# Reshaping a nanobody interface with a DUF3489 protein

The starting design was a nanobody (VHH) modelled against a DUF3489 domain-containing protein from Roseobacteraceae. The binding effects and structures described here were all computed; none were measured.

Target sequence: MTEQQSQPLKTDHAKPRPSKLAGRTKSGELCKLLSRRSGATVAQLQSKLDWQPHTIRAAISRLRKAGVTIDLDRSGRSPRYRIVSHGADQ

Starting nanobody, numbered sequentially along the chain: EVQLVESGGGTVQPGGSLRLSCEVSGTFVIRVLVGWDRQAPGKQRELVATIIGKNGILYADSVKGRFAISRDKDKNTVYLEMNNLKPEDTAVYYCDVIVRYPGDDDPDDSWGQGTQVTVSS

Predicted structure:
């Protein structure tokens, strides 16, 4: 039920930043998507990364092996992966 | 707004060492990712080393064992120690950060202007 009408307060317009510095890596994009408060479904990850589901699961497994805590929330219609940030900086 | 101040690049001989620093400043945020990407001329941008969440650390295979990422938890500064540098490490290195402001669902990213690292004899 997210409204696009909720006015871009002043933070919303940097998102398609044309990076003169180069584009973001796919691994970085994965981490950004998993960093959303609600996380991301496999379908959302497929759409944004143009990856197959098995590639997504392998990348998530690699992150977990590197020490990243990633929850899988099955309470909704589709499972959602989310990076769990414990003890966030003040 | 998150601000990034990078330093530490330069020119060294093969086998040399450099230490990159990235100071991340701004209002209180939840830092999700902070680390370093690089891009050499004619190549795609690649992840070099990244701290993810509290304890996750990811390195590119090509730098594992030679580079070490760390952060000063009290000063919001991230370091990349680069040892045993090789000509193929020549690139512009970018500090990259992903944060989430309290109350926001979507994270935001920022990265710096980049700092040149050149490894040549």

CDR1 and CDR3 lay against the target helix bearing Cys31, Lys32 and Ser35, while CDR2 met target Ala66 and Val68. Aspartates in CDR3 formed salt bridges with target Arg24, Lys32 and Arg36. Each mutant was built on the current lead, initially this design, and compared with it. Residues belong to the binder unless identified as the target's.

## CDR1 and the CDR3 loop

F28L replaced a CDR1 phenylalanine that had no stable contact with the target. The edit was predicted to be affinity-neutral. Leu28 made no lasting contact either, which probably explains the indifference.

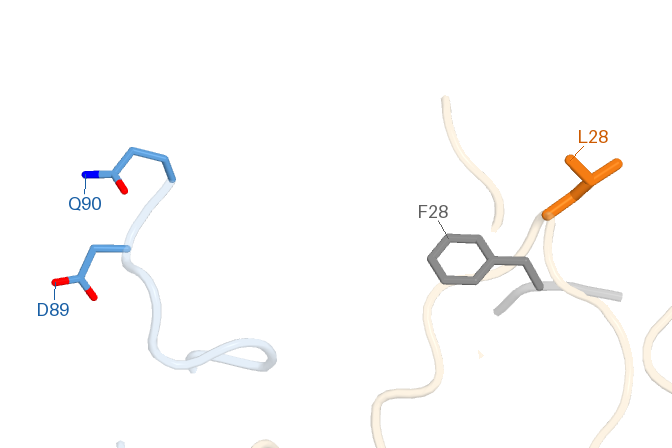
F28L near target Asp89 and Gln90, with the old side chain gray, the new one orange and target residues blue. Here and below, any dashes link polar atoms that lie close in one sampled model; only those that persist from model to model count as bonds in the text.

F28K and R31K, at noncontacting positions, came with D106W and P107H. Asp106 had paired with target Arg36, and Pro107 had rested against target Lys32, Ser35 and Arg36. Grafting these onto the lead loosened its predicted grip. The binder moved, and although His107 kept proline's partners, Trp106 lost the salt bridge, a plausible cost.

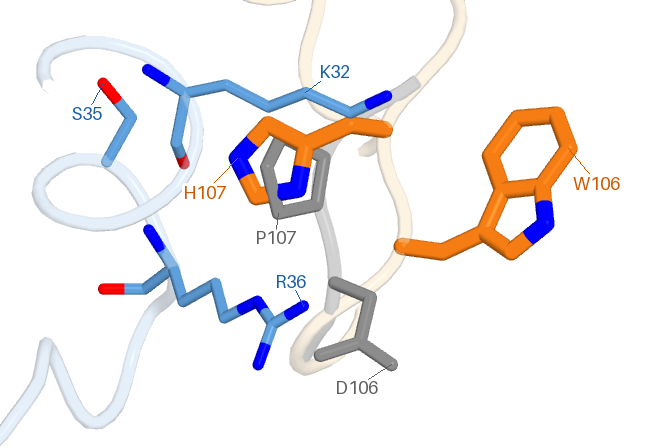
P107H and D106W with target Lys32, Ser35 and Arg36.

The next mutant combined L33W, N55Y, I57V and R100S. Leu33 had touched target Cys31, and Ile57 had shared a backbone hydrogen bond with target Ala66, while Asn55 and Arg100 only grazed the surface. It was expected to bind about equally well. Trp33 also reached target Ser27 and Gly28, Val57 kept the backbone bond, and Ser100 lost contact. Gains and losses may have cancelled.

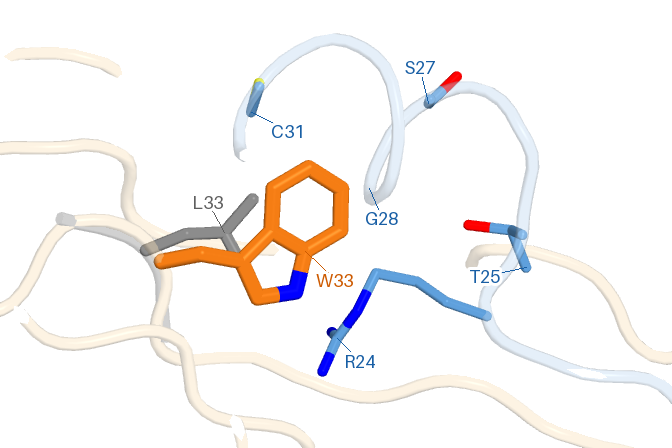
L33W with target Ser27, Gly28 and Cys31.

## CDR2 and the neighboring loops

I52L, I57L, L58F and D109E altered the contact with target Val68, the residue bonded to target Ala66, a peripheral leucine, and the partner of target Arg24 and Lys32. In predicted binding, the advantage went overwhelmingly to the lead. No reliable binding arrangement emerged, so no contact could be blamed.

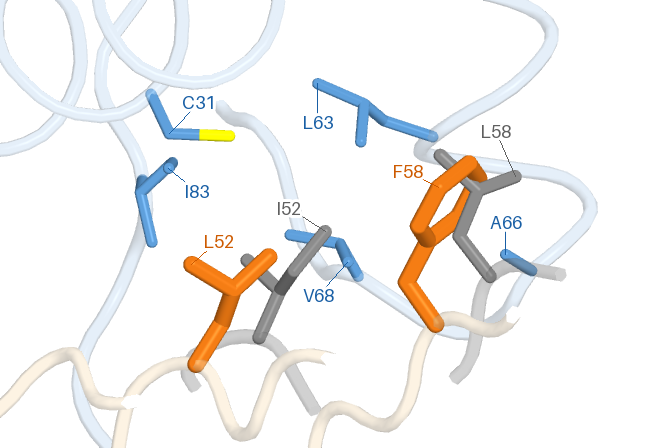
I52L and L58F with target Leu63, Ala66, Val68 and Ile83.

L58F was then tested alone, replacing a leucine that brushed target Leu63 and Ala66. The computed verdict was detrimental. Phe58 merely skimmed target Arg62 and Ala66, suggesting that the ring added bulk without finding a pocket.

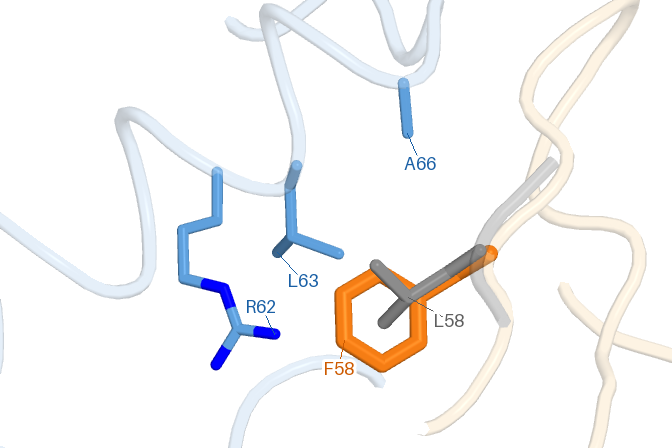
L58F with target Arg62, Leu63 and Ala66.

I30L, V32Q, I57F and S110W followed. Ile30 had grazed target Ser85, Val32 had leaned on target Ser35, Ile57 had bonded to target Ala66, and Ser110 had been free. Predicted affinity stayed about level. In an altered pose, Gln32 hydrogen-bonded to target Ser85 and Trp110 met target His13, without net benefit. Phe57 kept the bond to target Ala66, as suits a backbone interaction.

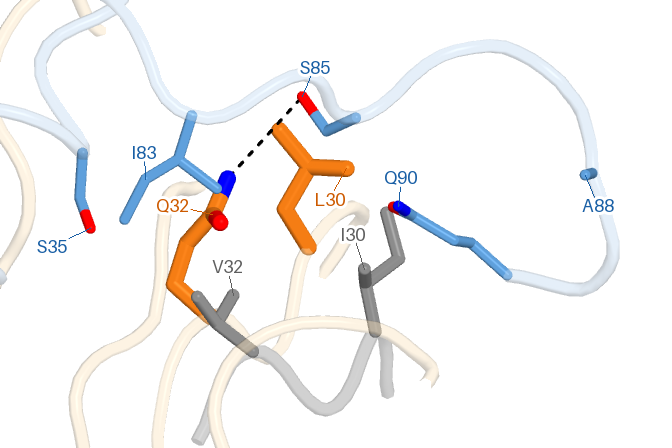
I30L and V32Q with target Ser35, Ile83 and Ser85.

I52V and G56P changed residues beside target Val68, while D106G and P107T changed those against target Arg36. The set was predicted to be strongly affinity-reducing, and the mutant could not be placed reliably. Proline restricts a backbone that glycine leaves flexible, but losing the Asp106 charge could also have mattered.

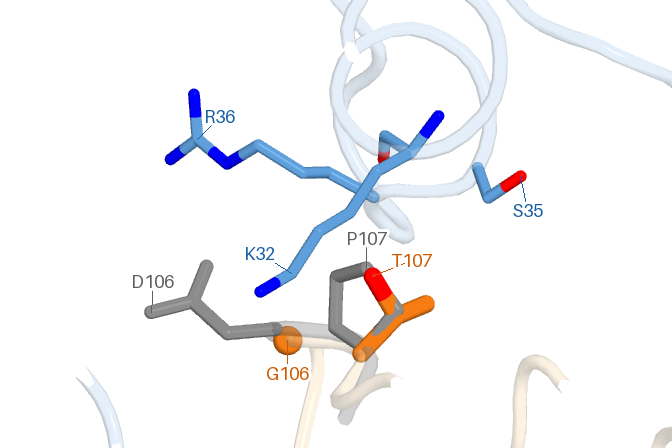
P107T and D106G, laid onto the earlier design's pose, with target Lys32, Ser35 and Arg36.

F28H, I30H and R31H changed CDR1 residues with little or no contact, and I52F enlarged the neighbor of target Val68. Together they weakened the modelled grip. The binder shifted, Phe52 spread onto target Cys31 and Leu63, and His30 lost touch. Wider hydrophobic contact did not evidently mean better fit.

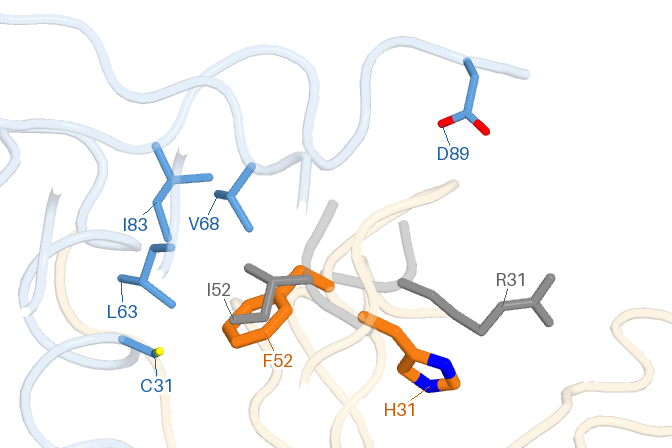
I52F and R31H with target Cys31, Leu63, Val68 and Asp89.

R31S, K54N, G56K and S110I came next. Arg31 and Ser110 had been unengaged, Lys54 had brushed target His86, and Gly56 had skirted target residues 66–68. This mutant was expected to bind far worse, and no dependable complex was obtained. Crowding where glycine had been is one possible cause.

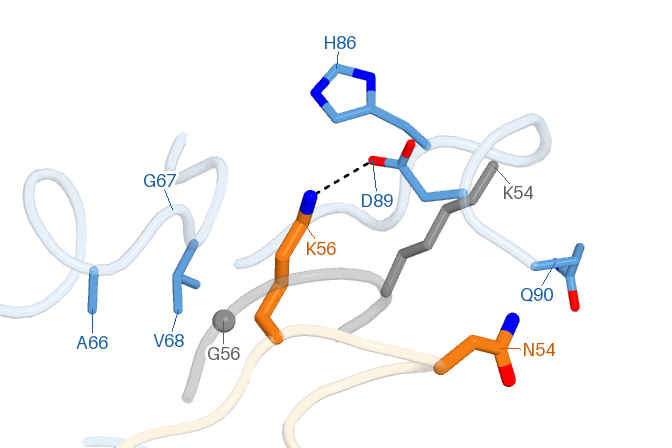
G56K and K54N with target Ala66, Gly67, Val68 and His86.

F28T, N55Y, G56F and D106Q changed a noncontacting residue, the turn beside target Ala66 and Gly67, and the partner of target Arg36. The prediction favored the lead by a wide margin, with no trustworthy pose for the mutant. N55Y had been tolerated earlier, making Gly56 and Asp106 the likelier sensitive sites.

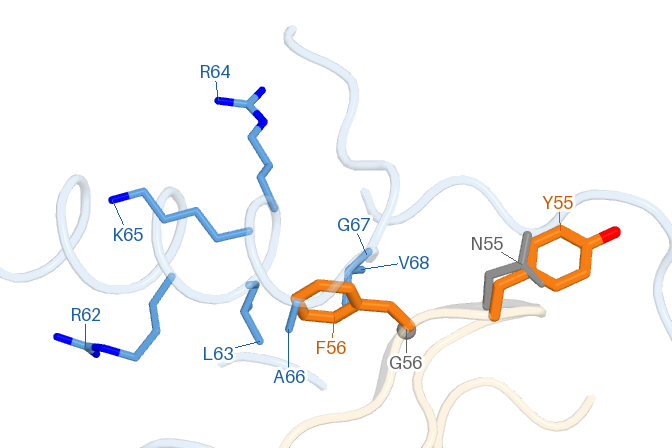
G56F and N55Y, laid onto the earlier design's pose, with target Ala66, Gly67 and Val68.

## Around target Ser35

R100E reversed the charge of a CDR3 residue that lightly touched target Ser35. The modelled effect was detrimental. Glu100 only grazed target Ser35 and Arg36, forming no salt bridge. Asp96 gained one with target Arg24, so the contacts did not readily explain the decline.

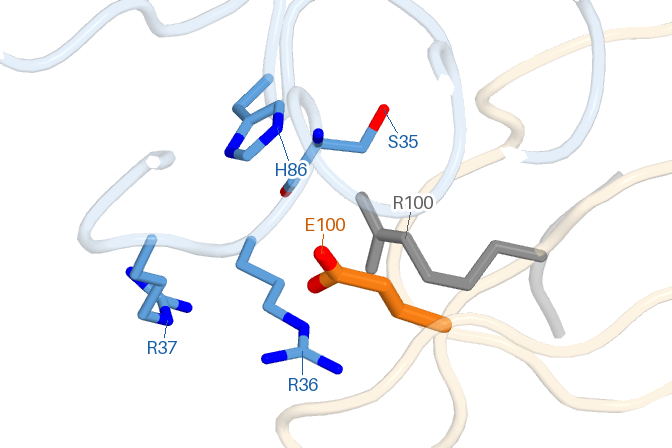
R100E with target Ser35, Arg36 and Arg37.

V32I, K54A, P107A and D108Y were combined. Val32 and Pro107 had both met target Ser35, Lys54 had brushed target His86, and Asp108 had been unengaged. Predicted affinity rose, and this mutant became the lead. As the binder resettled, Ile32 and Ile52 reached target Ile83, Ala54 lay against target His86, and Ile98 gained target Cys31. Ala107 retained target Ser35, and Tyr108 skimmed target Lys32. Better hydrophobic packing may have helped, though no edit was isolated.

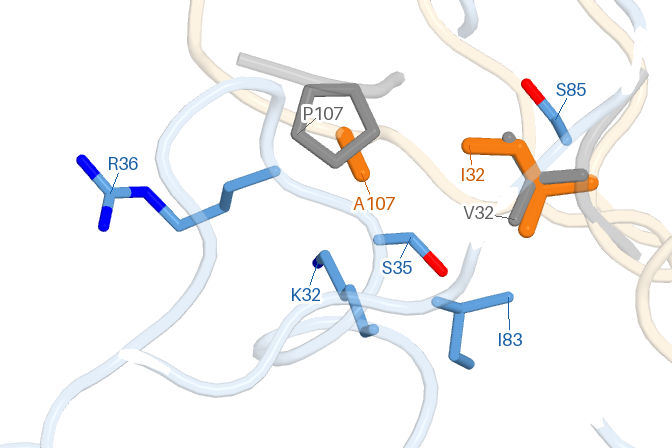
P107A and V32I with target Lys32, Ser35, Arg36 and Ile83.

R100M replaced an arginine that now hydrogen-bonded to the backbone of target Ser35, lay along target Arg36 and Arg37, and paired with target Asp89. The edit was computed to be affinity-reducing. Met100 kept only glancing contacts, and Ile32 lost target Ile83. Methionine has much of arginine's length but lacks its charge and hydrogen-bond donors, which this pose apparently used.

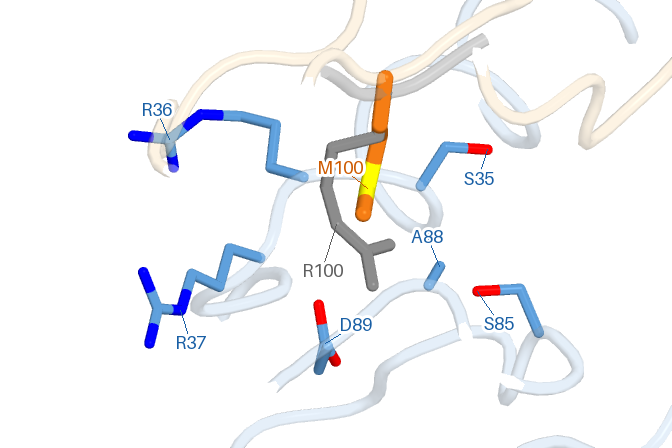
R100M with target Ser35, Arg36, Arg37 and Asp89.

## The target's Arg24–Lys32 face and the loops around it

F28S and V99I, at noncontacting positions, accompanied L33G and D109G, which removed the side chains meeting target Cys31 and bridging target Arg24 and Lys32. The predicted grip was essentially unchanged. The binder moved and Ile57 lost its backbone bond, but Ile52 reached target Cys31 and Ala54 bonded to the backbone of target Val84, perhaps compensating.

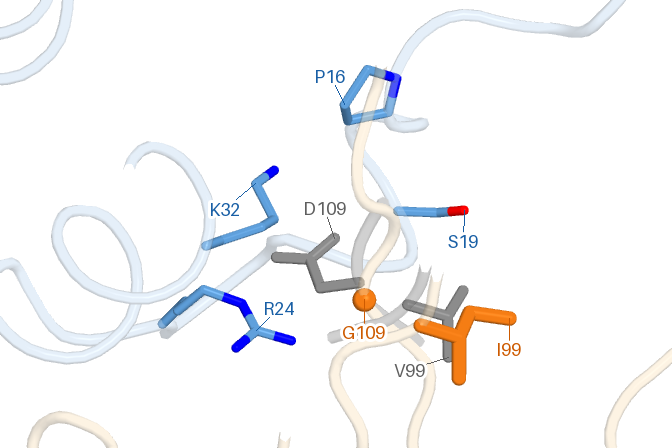
D109G and V99I with target Pro16, Ser19, Arg24 and Lys32.

R31P replaced a CDR1 arginine with no stable target contact. The mutant was expected to bind better and became the lead. Pro31 made no contact either, but the binder repositioned, with Ile32 trading target Ile83 for Ser85. Lysine, histidine and serine here had appeared only in poorer combinations. Proline may have helped by shaping the loop, since the contacts offered no clear explanation.

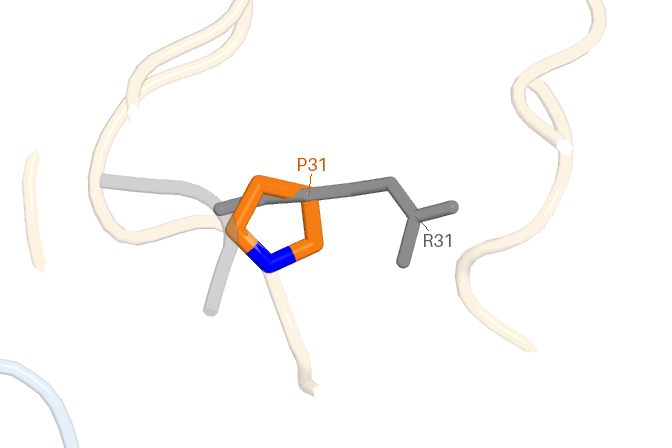
R31P, with no target residue close enough to be drawn.

I57V, V97I, I98V and D106N came together. Ile57 had bonded to target Ala66, Val97 had been unengaged, Ile98 had touched target Cys31 and Lys32, and Asp106 had paired with target Arg36. The lead held the predicted advantage. Val98 lost both helix contacts and Asn106 lost the salt bridge, so either shortened reach or missing charge could have been responsible.

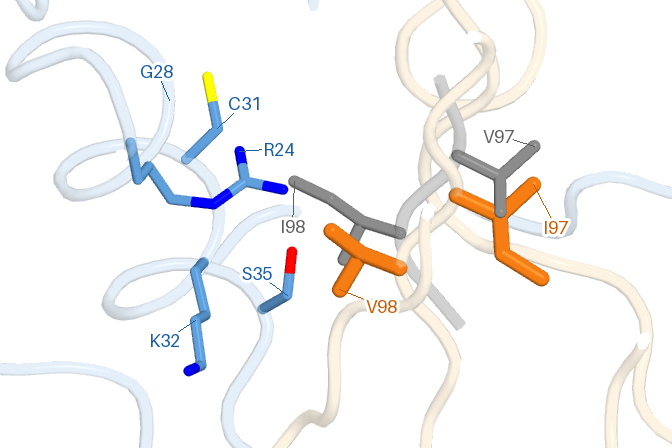
I98V and V97I with target Cys31, Lys32 and Ser35.

G53A, V97L, D109S and S110N changed a glycine skirting target Val84 and Ser85, the partner of target Arg24 and Lys32, and noncontacting residues 97 and 110. The computed verdict was detrimental. Ser109 hydrogen-bonded to target Arg24, but Ile32, Ile52 and Leu58 lost contacts as the binder moved. Because glycine at 109 had been tolerated, this loosened packing seemed a likelier cause than the missing salt bridges.

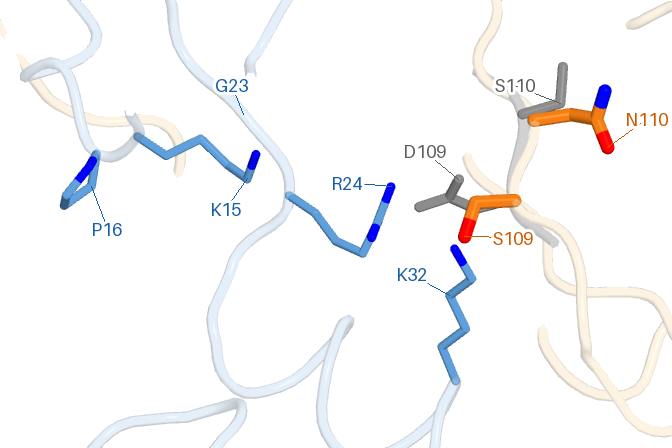
D109S and S110N with target Pro16, Gly23, Arg24 and Lys32.

F28S, V99I, D104Y and D109G altered noncontacting residues 28 and 99, an aspartate grazing target Arg37, and the bridge to target Arg24 and Lys32. Predicted affinity rose, making this the lead. The new residues made little contact, but in the adjusted pose Ile32 regained target Ile83 and Arg100 hydrogen-bonded to that residue's backbone. The benefit was probably indirect and could not be assigned to one edit.

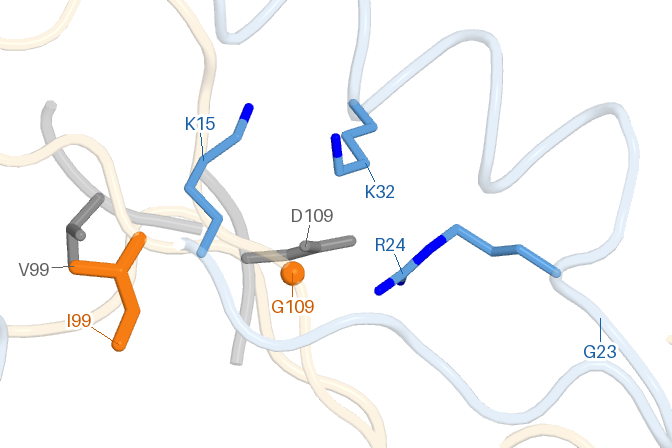
D109G and V99I with target Lys15, Gly23, Arg24 and Lys32.

## What the target wants

That last mutant was the best overall, with a confidently modelled interface and far better predicted binding than the start. It carried F28S, R31P, V32I, K54A, V99I, D104Y, P107A, D108Y and D109G.

Final sequence: EVQLVESGGGTVQPGGSLRLSCEVSGTSVIPILVGWDRQAPGKQRELVATIIGANGILYADSVKGRFAISRDKDKNTVYLEMNNLKPEDTAVYYCDVIIRYPGYDDAYGSWGQGTQVTVSS

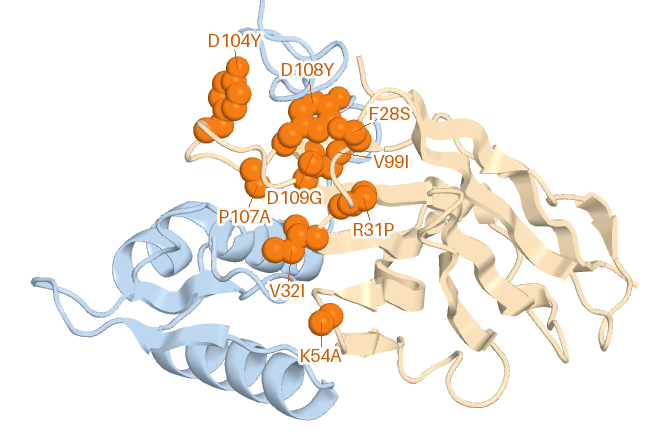
The final complex, with the target pale blue, the binder pale orange and side chains that differ from the start as orange spheres.

The predictions favored aliphatic side chains at the center: Ile32 and Ile52 against target Ile83, and Leu33 and Ile98 against target Cys31, though position 33 tolerated variety. Around them, Asp96 paired with target Arg24, Asp61 with target Arg62, and Asp105 and Asp106 with target Arg36. The final pose also favored Arg100 as a hydrogen-bond donor to the target backbone, with Pro31 apparently shaping CDR1. Position 57 contributed through its backbone, and the charge at 109 was dispensable.

The predictions argued against phenylalanine at 58 and glutamate or methionine at 100. Every replacement of Ile52, Gly56 or Asp106 also fared worse, always alongside other edits, so the cautious choice is to keep that branched hydrophobe, that glycine and that acid.